# Redesigning a minibinder against a DUF4252 protein

The target is a DUF4252 domain-containing protein from Bacteroidota.

Target sequence: MINLQKALISAVFIALFFSCSKTENKLTGDLYFVLLDASNYQIISEDRRRDYKETAERLASEDSLNKPQQELVRKYEFLRRNDVLDKPKIFVKTPSGKVEEIYISLEKFKTISEYSLQKLIENNQRVYLEMQIDSSEDGLAIANKMLTIQIKDGQTFYKQN

Starting binder: GKKKYSKEEREKKLDKLKKAYKRVKEGDDEENEPKDIKTVKSVIKELADDDNEEVKIFILLIL

Predicted structure:
């Protein structure tokens, strides 16, 4: 009698746990840096997309690939399937100190790129981000939804010149 | 001569880029962090038009 009741309670907790799964793909952290600013990214994105496609497709037809070549082919297929070959990437430092690479829309990238990180660092401020991760594979992540972009007080983890 | 970098210079630059990028990605070397970020950006720019396959693949991997 009691064991059956405990089993039912456990099953309910498991079901409730699964029904909250939509929040499990949330990533939070601070903007760490970007490799290319928005103007440079717009200039090179067409060339990058062409070079990526040509290189990855050629490699995919070869008998054997070394490790960097295999990584390129896997990355190309992931980015292509998710239609993000032409989208910019940001680096985010999580509260654990881990650096994550996140692909985002050009619109949100331009918004983020307008912050003067040097000025924020001088004011002991940081750009706090909350993102919903739509897809992830092998250390690659895509966020097409930015839930929060917020300037917060507190020391940032990087200094950029 | 329009050759920008010798094979040895290219290999050194690519190794420098790989090491700096690895350290930036690891995020645990606060003392060298600003220098490593500057290095990654600088060397990507220096090697952007290099037609060497290994260079092209690495730059595509990190962009």
């Amino acid at each position: 009698m009691i064991n059956l009741q405990k089993a039912l309670i456990s099953a309910v907790f498991i079901a409730l746990f699964f029904s909250c799964s939509k929040t499990e793909n949330k990533l939070t952290g601070d903007l760490y840096f970007v490799l290319l600013d928005a103007s440079n990214y717009q200039i090179i994105s067409e060339d990058r997309r062409r070079d990526y496609k040509e290189t990855a497709e050629r490699l995919a037809s070869e008998d054997s690939l070394n490790k960097p070549q295999q990584e390129l082919v896997r990355k190309y297929e992931f980015l292509r399937r998710n239609d993000v070959l032409d989208k910019p990437k940001i680096f985010v430092k999580t509260p654990s100190g881990k650096v994550e690479e996140i692909y985002i829309s050009l619109e949100k990238f331009k918004t983020i790129s307008e912050y003067s990180l040097q000025k924020l660092i001088e004011n002991n401020q940081r750009v706090y981000l909350e993102m919903q991760i739509d897809s992830s594979e092998d250390g690659l992540a895509i966020a097409n939804k930015m839930l929060t972009i917020q300037i917060k007080d507190g020391q940032t983890f990087y200094k950029q010149n | 001569g329009k050759k920008k970098y010798s094979k040895e210079e290219r290999e050194k630059k690519l190794d420098k880029l790989k090491k700096a990028y690895k350290r930036v990605k690891e995020g645990d070397d606060e003392e060298n962090e600003p220098k490593d970020i500057k290095t990654v950006k600088s060397v990507i720019k220096e090697l952007a038009d290099d037609d060497n396959e290994e260079v092209k693949i690495f730059i595509l991997l990190i962009l």

Every structure and binding outcome here is a computed prediction, with no experimental measurement behind it.

## Trial 1

Q: Binder Lys25, in helix 1, lies against target Phe91 and forms a salt bridge with Glu101. Would you keep Lys25Met or drop it?

A: Keep it; predicted binding improves, making this the running best. Met25 gives up the salt bridge but touches target Phe91, Glu101 and now Val99. The backbone of binder Val24 also gains a hydrogen bond to target Tyr32. Covering this partly nonpolar patch probably matters more than pairing charges.

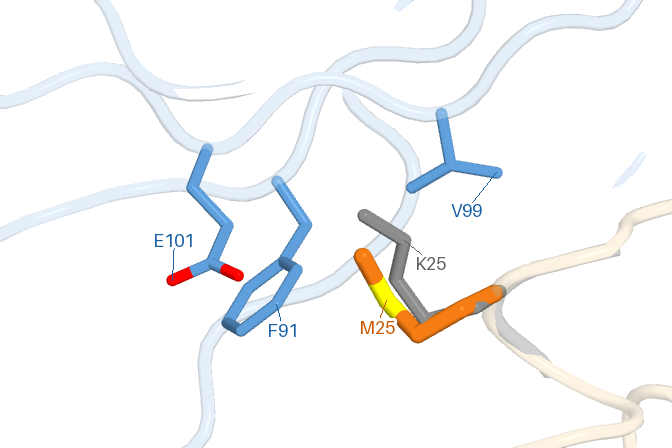
Lys25Met, with the old side chain gray, the new one orange, and target Phe91, Val99 and Glu101 blue. Each close-up shows one of several predicted models, with close polar atoms joined by dashes; some don't hold up in repeat predictions, and the text doesn't count them.

## Trial 2

Q: Binder Lys41 hydrogen-bonds to the backbone of target Val34 and touches Leu35. The binder's terminal Leu63 meets target Leu35 and Leu36. Could Lys41Gln with Leu63Glu boost affinity?

A: Yes, binding is predicted to rise, and both changes carry forward. Gln41 preserves the lysine's contacts. Glu63 forms a salt bridge with target Arg48 and uses its backbone to hydrogen-bond to Lys75, Lys89 and Tyr103. An acid plausibly suits these basic surroundings, though neither change is tested alone.

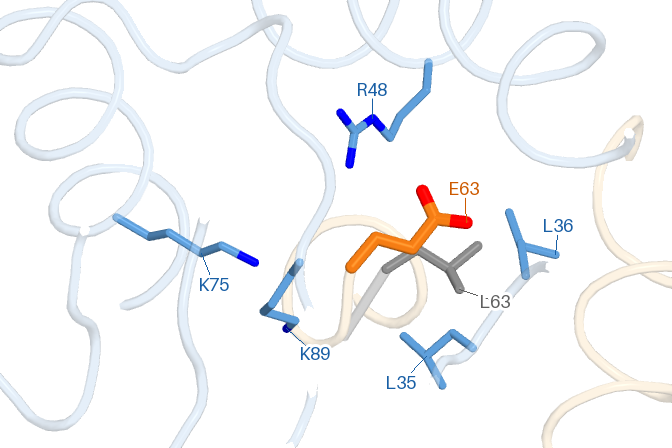
Leu63Glu with target Leu35, Leu36, Arg48, Lys75 and Lys89.

## Trial 3

Q: Binder Val40, in helix 2, only grazes target Leu35. Can you tell me if Val40Tyr compromises binding?

A: Yes, predicted binding is badly compromised, so valine stays. Tyr40 reaches target Phe33 and Leu35, while binder Tyr21 trades its packing against target Phe91 for a hydrogen bond to Glu101. The bulky ring may shift how the neighbouring helices sit.

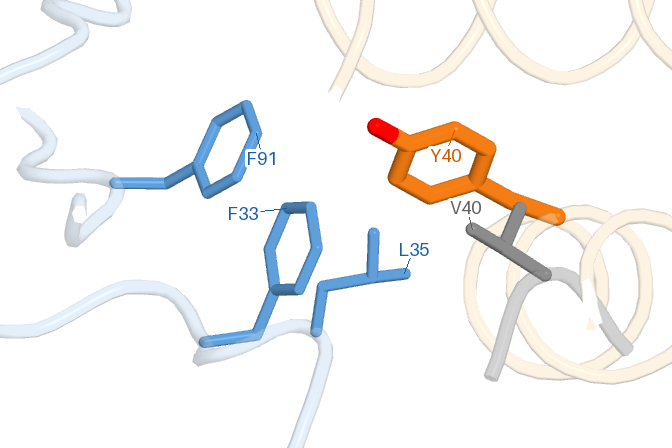
Val40Tyr with target Phe33, Leu35 and Phe91.

## Trial 4

Q: Binder Glu33 hydrogen-bonds to target Tyr32, touches Tyr158 and pairs with Lys93. Binder Ile44 rests on target Leu35. Would you keep Glu33Leu with Ile44Met or drop them?

A: Either way; modelled binding hardly shifts, and the running best stands. Leu33 retains only nonpolar contact with target Tyr32, and Met44 still meets target Leu35. Gains elsewhere, including binder Val40 against target Leu35, may offset the lost polar bonds.

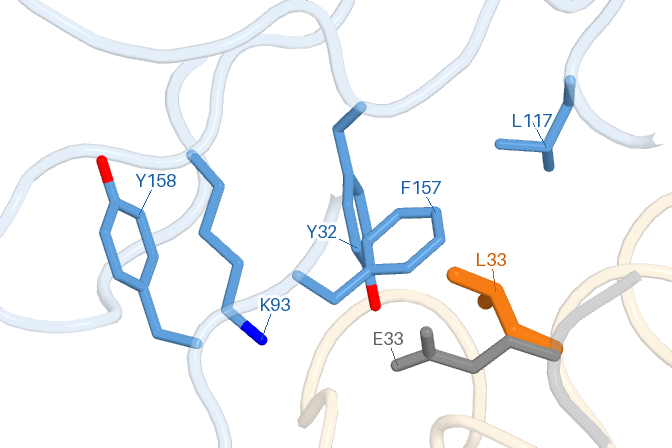
Glu33Leu with target Tyr32, Lys93 and Tyr158.

## Trial 5

Q: Binder Tyr21 touches target Phe91, and binder Glu30 touches target Tyr158. In helix 3, binder Leu60 sits against target Tyr52 and Leu72. Could Tyr21Phe, Glu30Asp and Leu60His together boost affinity?

A: No, they are predicted to reduce it and are discarded. Phe21 keeps its contact, Asp30 pairs with target Lys159, and His60 adds a hydrogen bond to target Asp51. Binder Lys38 loses its hydrogen bond to target Gln118, but these mixed effects do not clearly explain the decline.

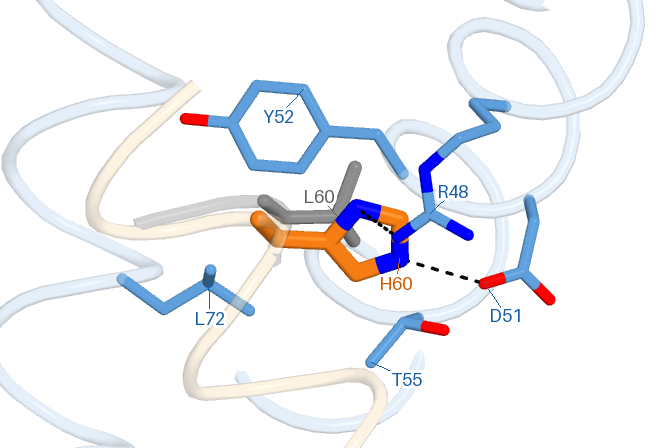
Leu60His with target Asp51, Tyr52 and Leu72.

## Trial 6

Q: Binder Glu30 and Glu33 both touch target Tyr158, the latter also bonding to Tyr32 and Lys93. Binder Leu60 meets target Tyr52 and Leu72. Would you keep or drop the combination of Glu30Leu, Glu33Asp and Leu60Tyr?

A: Keep it; computed binding improves, giving a new running best. Leu30 finds target Ile121, while Asp33 retains just the hydrogen bond to target Tyr32. Tyr60 keeps leucine's contacts, reaches target Arg48 and hydrogen-bonds to Asp51. A large ring with a polar tip seems suited to this mixed surface, although the three changes share the credit.

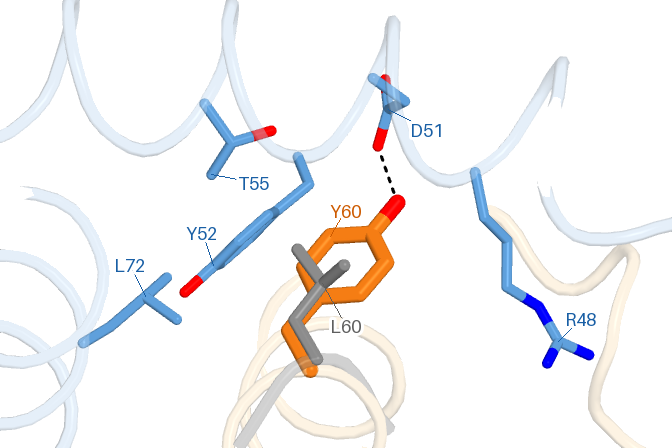
Leu60Tyr with target Arg48, Asp51, Tyr52 and Leu72.

## Trial 7

Q: Binder Ile62 and Glu63 both touch target Leu35 and bond through their backbones to Lys89. Glu63 also pairs with target Arg48. Do Ile62Val and Glu63Phe together compromise binding?

A: Yes, predicted binding weakens, and neither is kept. Val62 preserves its contacts. Phe63 settles against target Leu35, Leu36 and Ile44 but forfeits the Arg48 salt bridge and its Lys89 bond. The extra nonpolar contact probably fails to repay those losses.

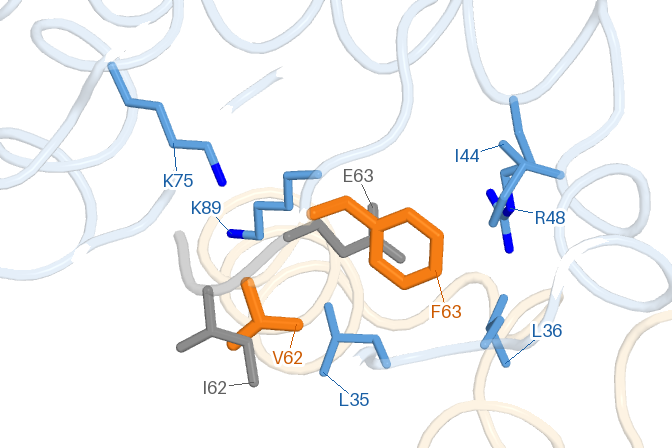
Glu63Phe and Ile62Val with target Leu35, Leu36, Ile44 and Arg48.

## Trial 8

Q: Binder Ile37, in helix 2, nestles among target Tyr32, Phe33 and Leu117. Could Ile37Met boost affinity?

A: No, expected affinity falls sharply, so isoleucine remains. Met37 still meets target Tyr32 and Phe33 but misses Leu117, and binder Pro34 loses touch with target Leu117 and Gln118. A flexible, unbranched chain may brace this region less well than compact isoleucine.

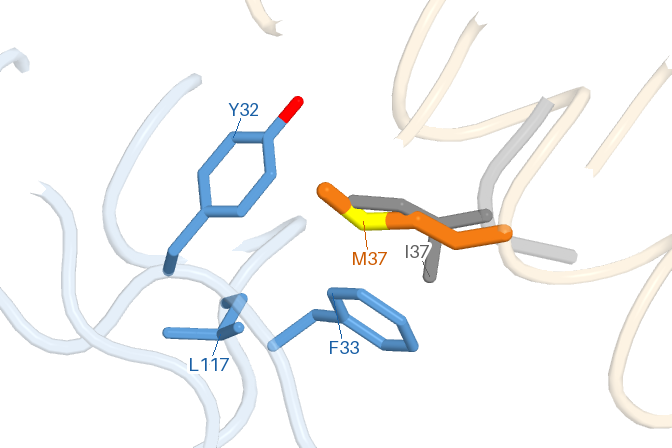
Ile37Met with target Tyr32, Phe33 and Leu117.

## Trial 9

Q: Binder Leu61 lies against target Pro68, Glu71 and Leu72. Can you tell me if Leu61Tyr compromises binding?

A: Yes, modelled binding is compromised, and the change is dropped. Tyr61 leans on target Lys75 in place of Pro68, and binder Tyr60 loses its backbone hydrogen bond to that lysine. The ring may fit this stretch of target helix less snugly than leucine.

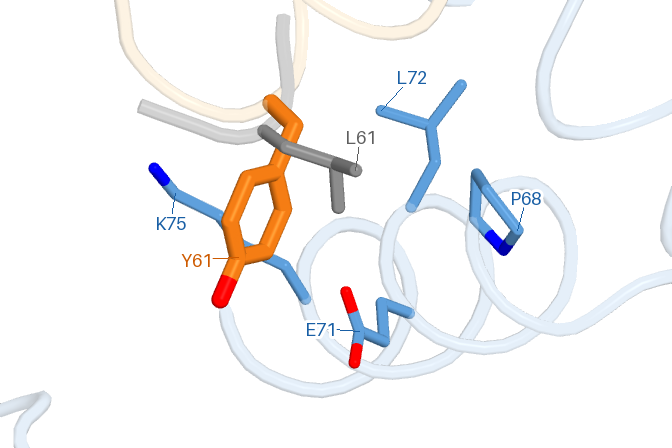
Leu61Tyr with target Pro68, Glu71, Leu72 and Lys75.

## Trial 10

Q: Binder Asp28 has no lasting target contact. Binder Ile37 meets target Tyr32, Phe33 and Leu117, while binder Tyr60 spans target Arg48, Asp51, Tyr52 and Leu72. Would you keep or drop Asp28Ile, Ile37Tyr and Tyr60Ile as a set?

A: Drop them; predicted binding suffers greatly. Ile28 finds no steady partner, Tyr37 holds only target Leu117, and Ile60 only target Tyr52 and Leu72. Eroding two patches at once is a likely cause, but their shares cannot be separated.

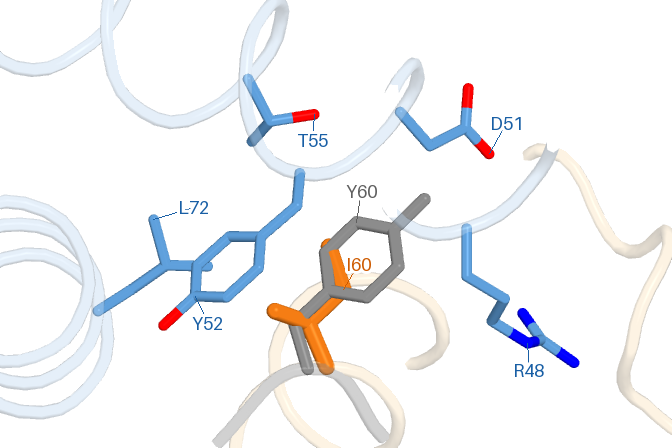
Tyr60Ile with target Arg48, Asp51, Tyr52 and Leu72.

## Trial 11

Q: Binder Tyr60 covers target Arg48, Asp51, Tyr52 and Leu72, and binder Leu61 covers target Pro68, Glu71 and Leu72. Could Tyr60Gln with Leu61Asn boost affinity?

A: No, computed binding declines, leaving the running best unchanged. Gln60 still hydrogen-bonds to target Asp51, and Asn61 bonds to the backbone of target Pro68 and Leu72, but both pack less widely. Hydrogen bonds from these amides apparently cannot replace the lost packing.

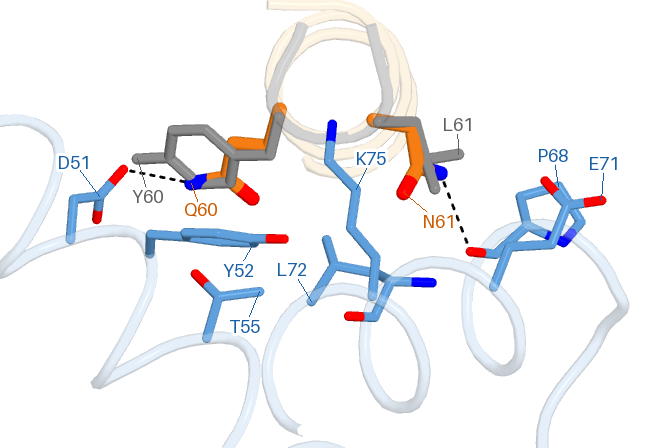
Tyr60Gln and Leu61Asn with target Asp51, Tyr52, Pro68 and Leu72.

## Trial 12

Q: In a binder loop, Asp28 lacks a steady partner and the Gly27 backbone hydrogen-bonds to target Lys93. Binder Gln41 bonds to the target's Val34 backbone and touches Leu35. Do Gly27Ser, Asp28Glu and Gln41Met together compromise binding?

A: Yes, severely in the prediction, so none is retained. Ser27 and Met41 merely brush the target, both hydrogen bonds vanish, and Glu28 remains unengaged. Methionine lacks glutamine's hydrogen-bonding amide, and serine may disfavor a loop shape that glycine allows; either could contribute.

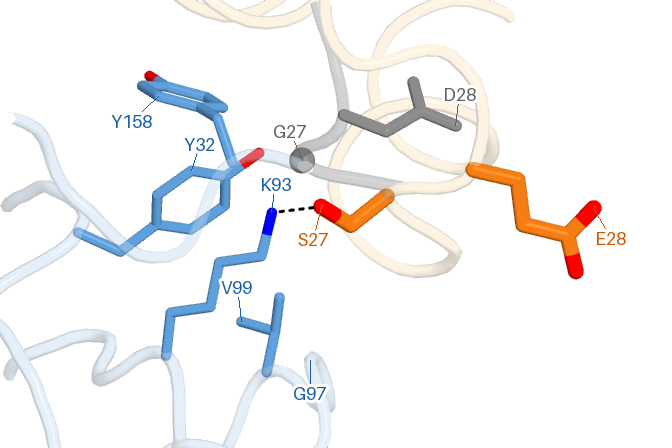
Gly27Ser and Asp28Glu with target Tyr32, Lys93 and Gly97.

## Trial 13

Q: Binder Ile37 touches target Tyr32, Phe33 and Leu117. Binder Tyr60 and Glu63 bond to target Asp51 and Arg48 respectively, and both to Lys75. Would you keep or drop Ile37Tyr, Tyr60His and Glu63Leu together?

A: Drop them; modelled binding suffers heavily. Tyr37 hydrogen-bonds to target Tyr32 and touches Phe33, Leu117 and Tyr158. His60 keeps the bond to target Asp51 but loses the one to Lys75, while Leu63 surrenders its salt bridge and backbone hydrogen bonds. A looser terminus and added bulk at position 37 may both matter.

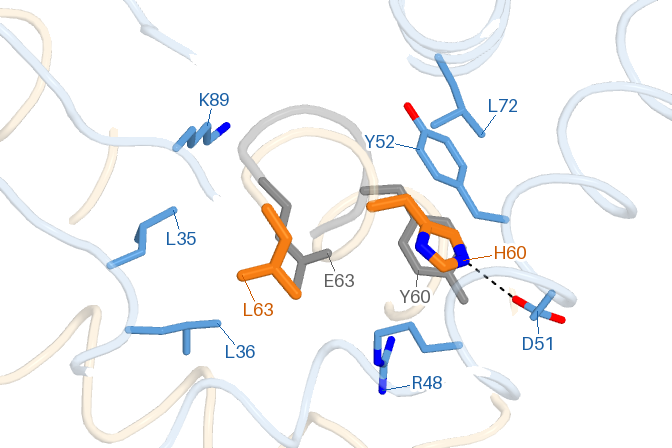
Tyr60His and Glu63Leu with target Leu35, Arg48, Asp51 and Tyr52.

## Trial 14

Q: Binder Ile37 still sits among target Tyr32, Phe33 and Leu117. Could Ile37Tyr alone boost affinity?

A: No, predicted affinity drops steeply, and isoleucine stays. Tyr37 touches target Phe33, Leu117 and Tyr158 but leaves Tyr32. Binder Asp33 and Leu30 lose their respective links to target Tyr32 and Ile121. The ring probably displaces its neighbours, and could by itself account for much of the decline in trials 10 and 13.

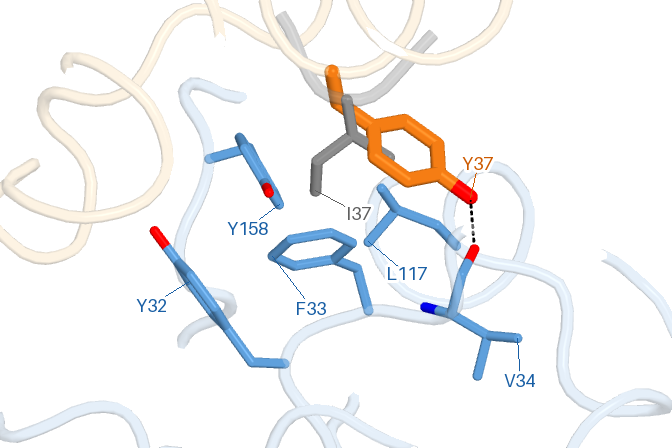
Ile37Tyr with target Tyr32, Phe33, Leu117 and Tyr158.

## Trial 15

Q: Binder Lys45, in helix 2, leans on target Leu36. Can you tell me if Lys45Thr compromises binding?

A: No, predicted binding is essentially intact, though the running best keeps lysine. The shorter Thr45 scarcely reaches target Leu36, suggesting that this contact contributes little.

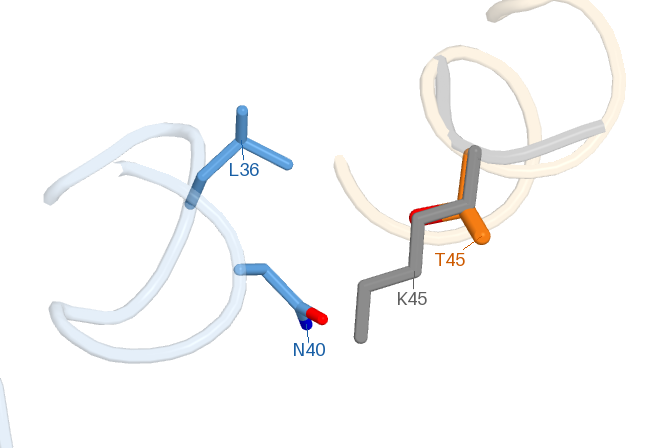
Lys45Thr with target Leu36 and Asn40.

## Trial 16

Q: Binder Gln41 bonds to the target's Val34 backbone and touches Leu35. Binder Tyr60 lies across target Arg48, Asp51, Tyr52 and Leu72. Would you keep Gln41Ala with Tyr60Arg or drop them?

A: Drop them; computed binding suffers. Ala41 loses the hydrogen bond and most contact with target Leu35. Arg60 forms a salt bridge with target Asp51, but leaves Leu72 and brings positive charge close to Arg48. Repulsion and lost contacts probably outweigh the new pairing.

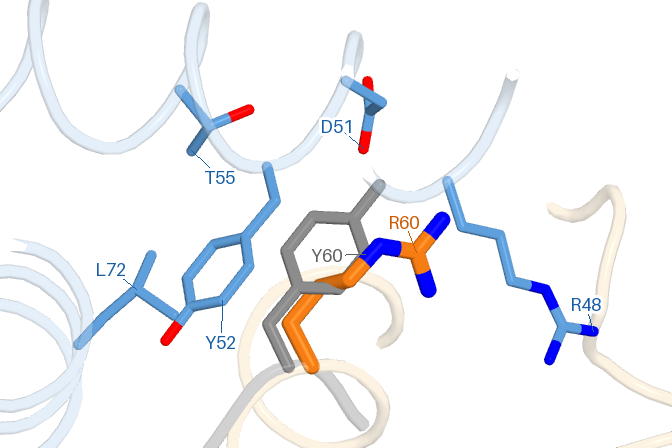
Tyr60Arg with target Arg48, Asp51, Tyr52 and Leu72.

## What the target wants

The overall best is the trial 6 design, carrying Lys25Met, Glu30Leu, Glu33Asp, Lys41Gln, Leu60Tyr and Leu63Glu. It is predicted to bind far better than the start, with a confidently modelled interface.

Final binder: GKKKYSKEEREKKLDKLKKAYKRVMEGDDLENDPKDIKTVQSVIKELADDDNEEVKIFIYLIE

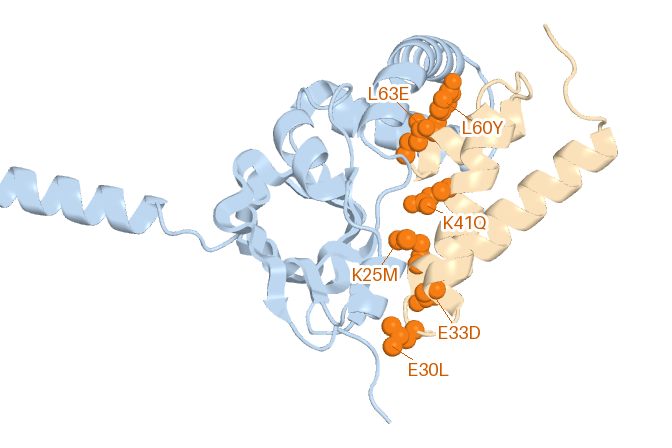
The final complex, with the target pale blue, the binder pale orange and side chains that differ from the start as orange spheres.

In binder helix 1, the predictions favor nonpolar Met25 against target Phe91 and Val99. In helix 2, they strongly favor compact, branched Ile37 among target Tyr32, Phe33 and Leu117, with small Val40 nearby. In helix 3, they favor aliphatic Leu61 against target Pro68 and Leu72.

Other preferences rest on combined changes and are less certain: binder Gly27 for its backbone bond to target Lys93, a hydrogen-bonding Gln41 facing target Val34, a polar aromatic Tyr60 between target Asp51 and Leu72, and an acidic Glu63 beside target Arg48.

The predictions disfavor tyrosine at binder positions 37, 40 and 61, methionine at 37, and combinations that strip the polar bonds from 41 or 63. They give little reward for a new contact that costs the surrounding fit.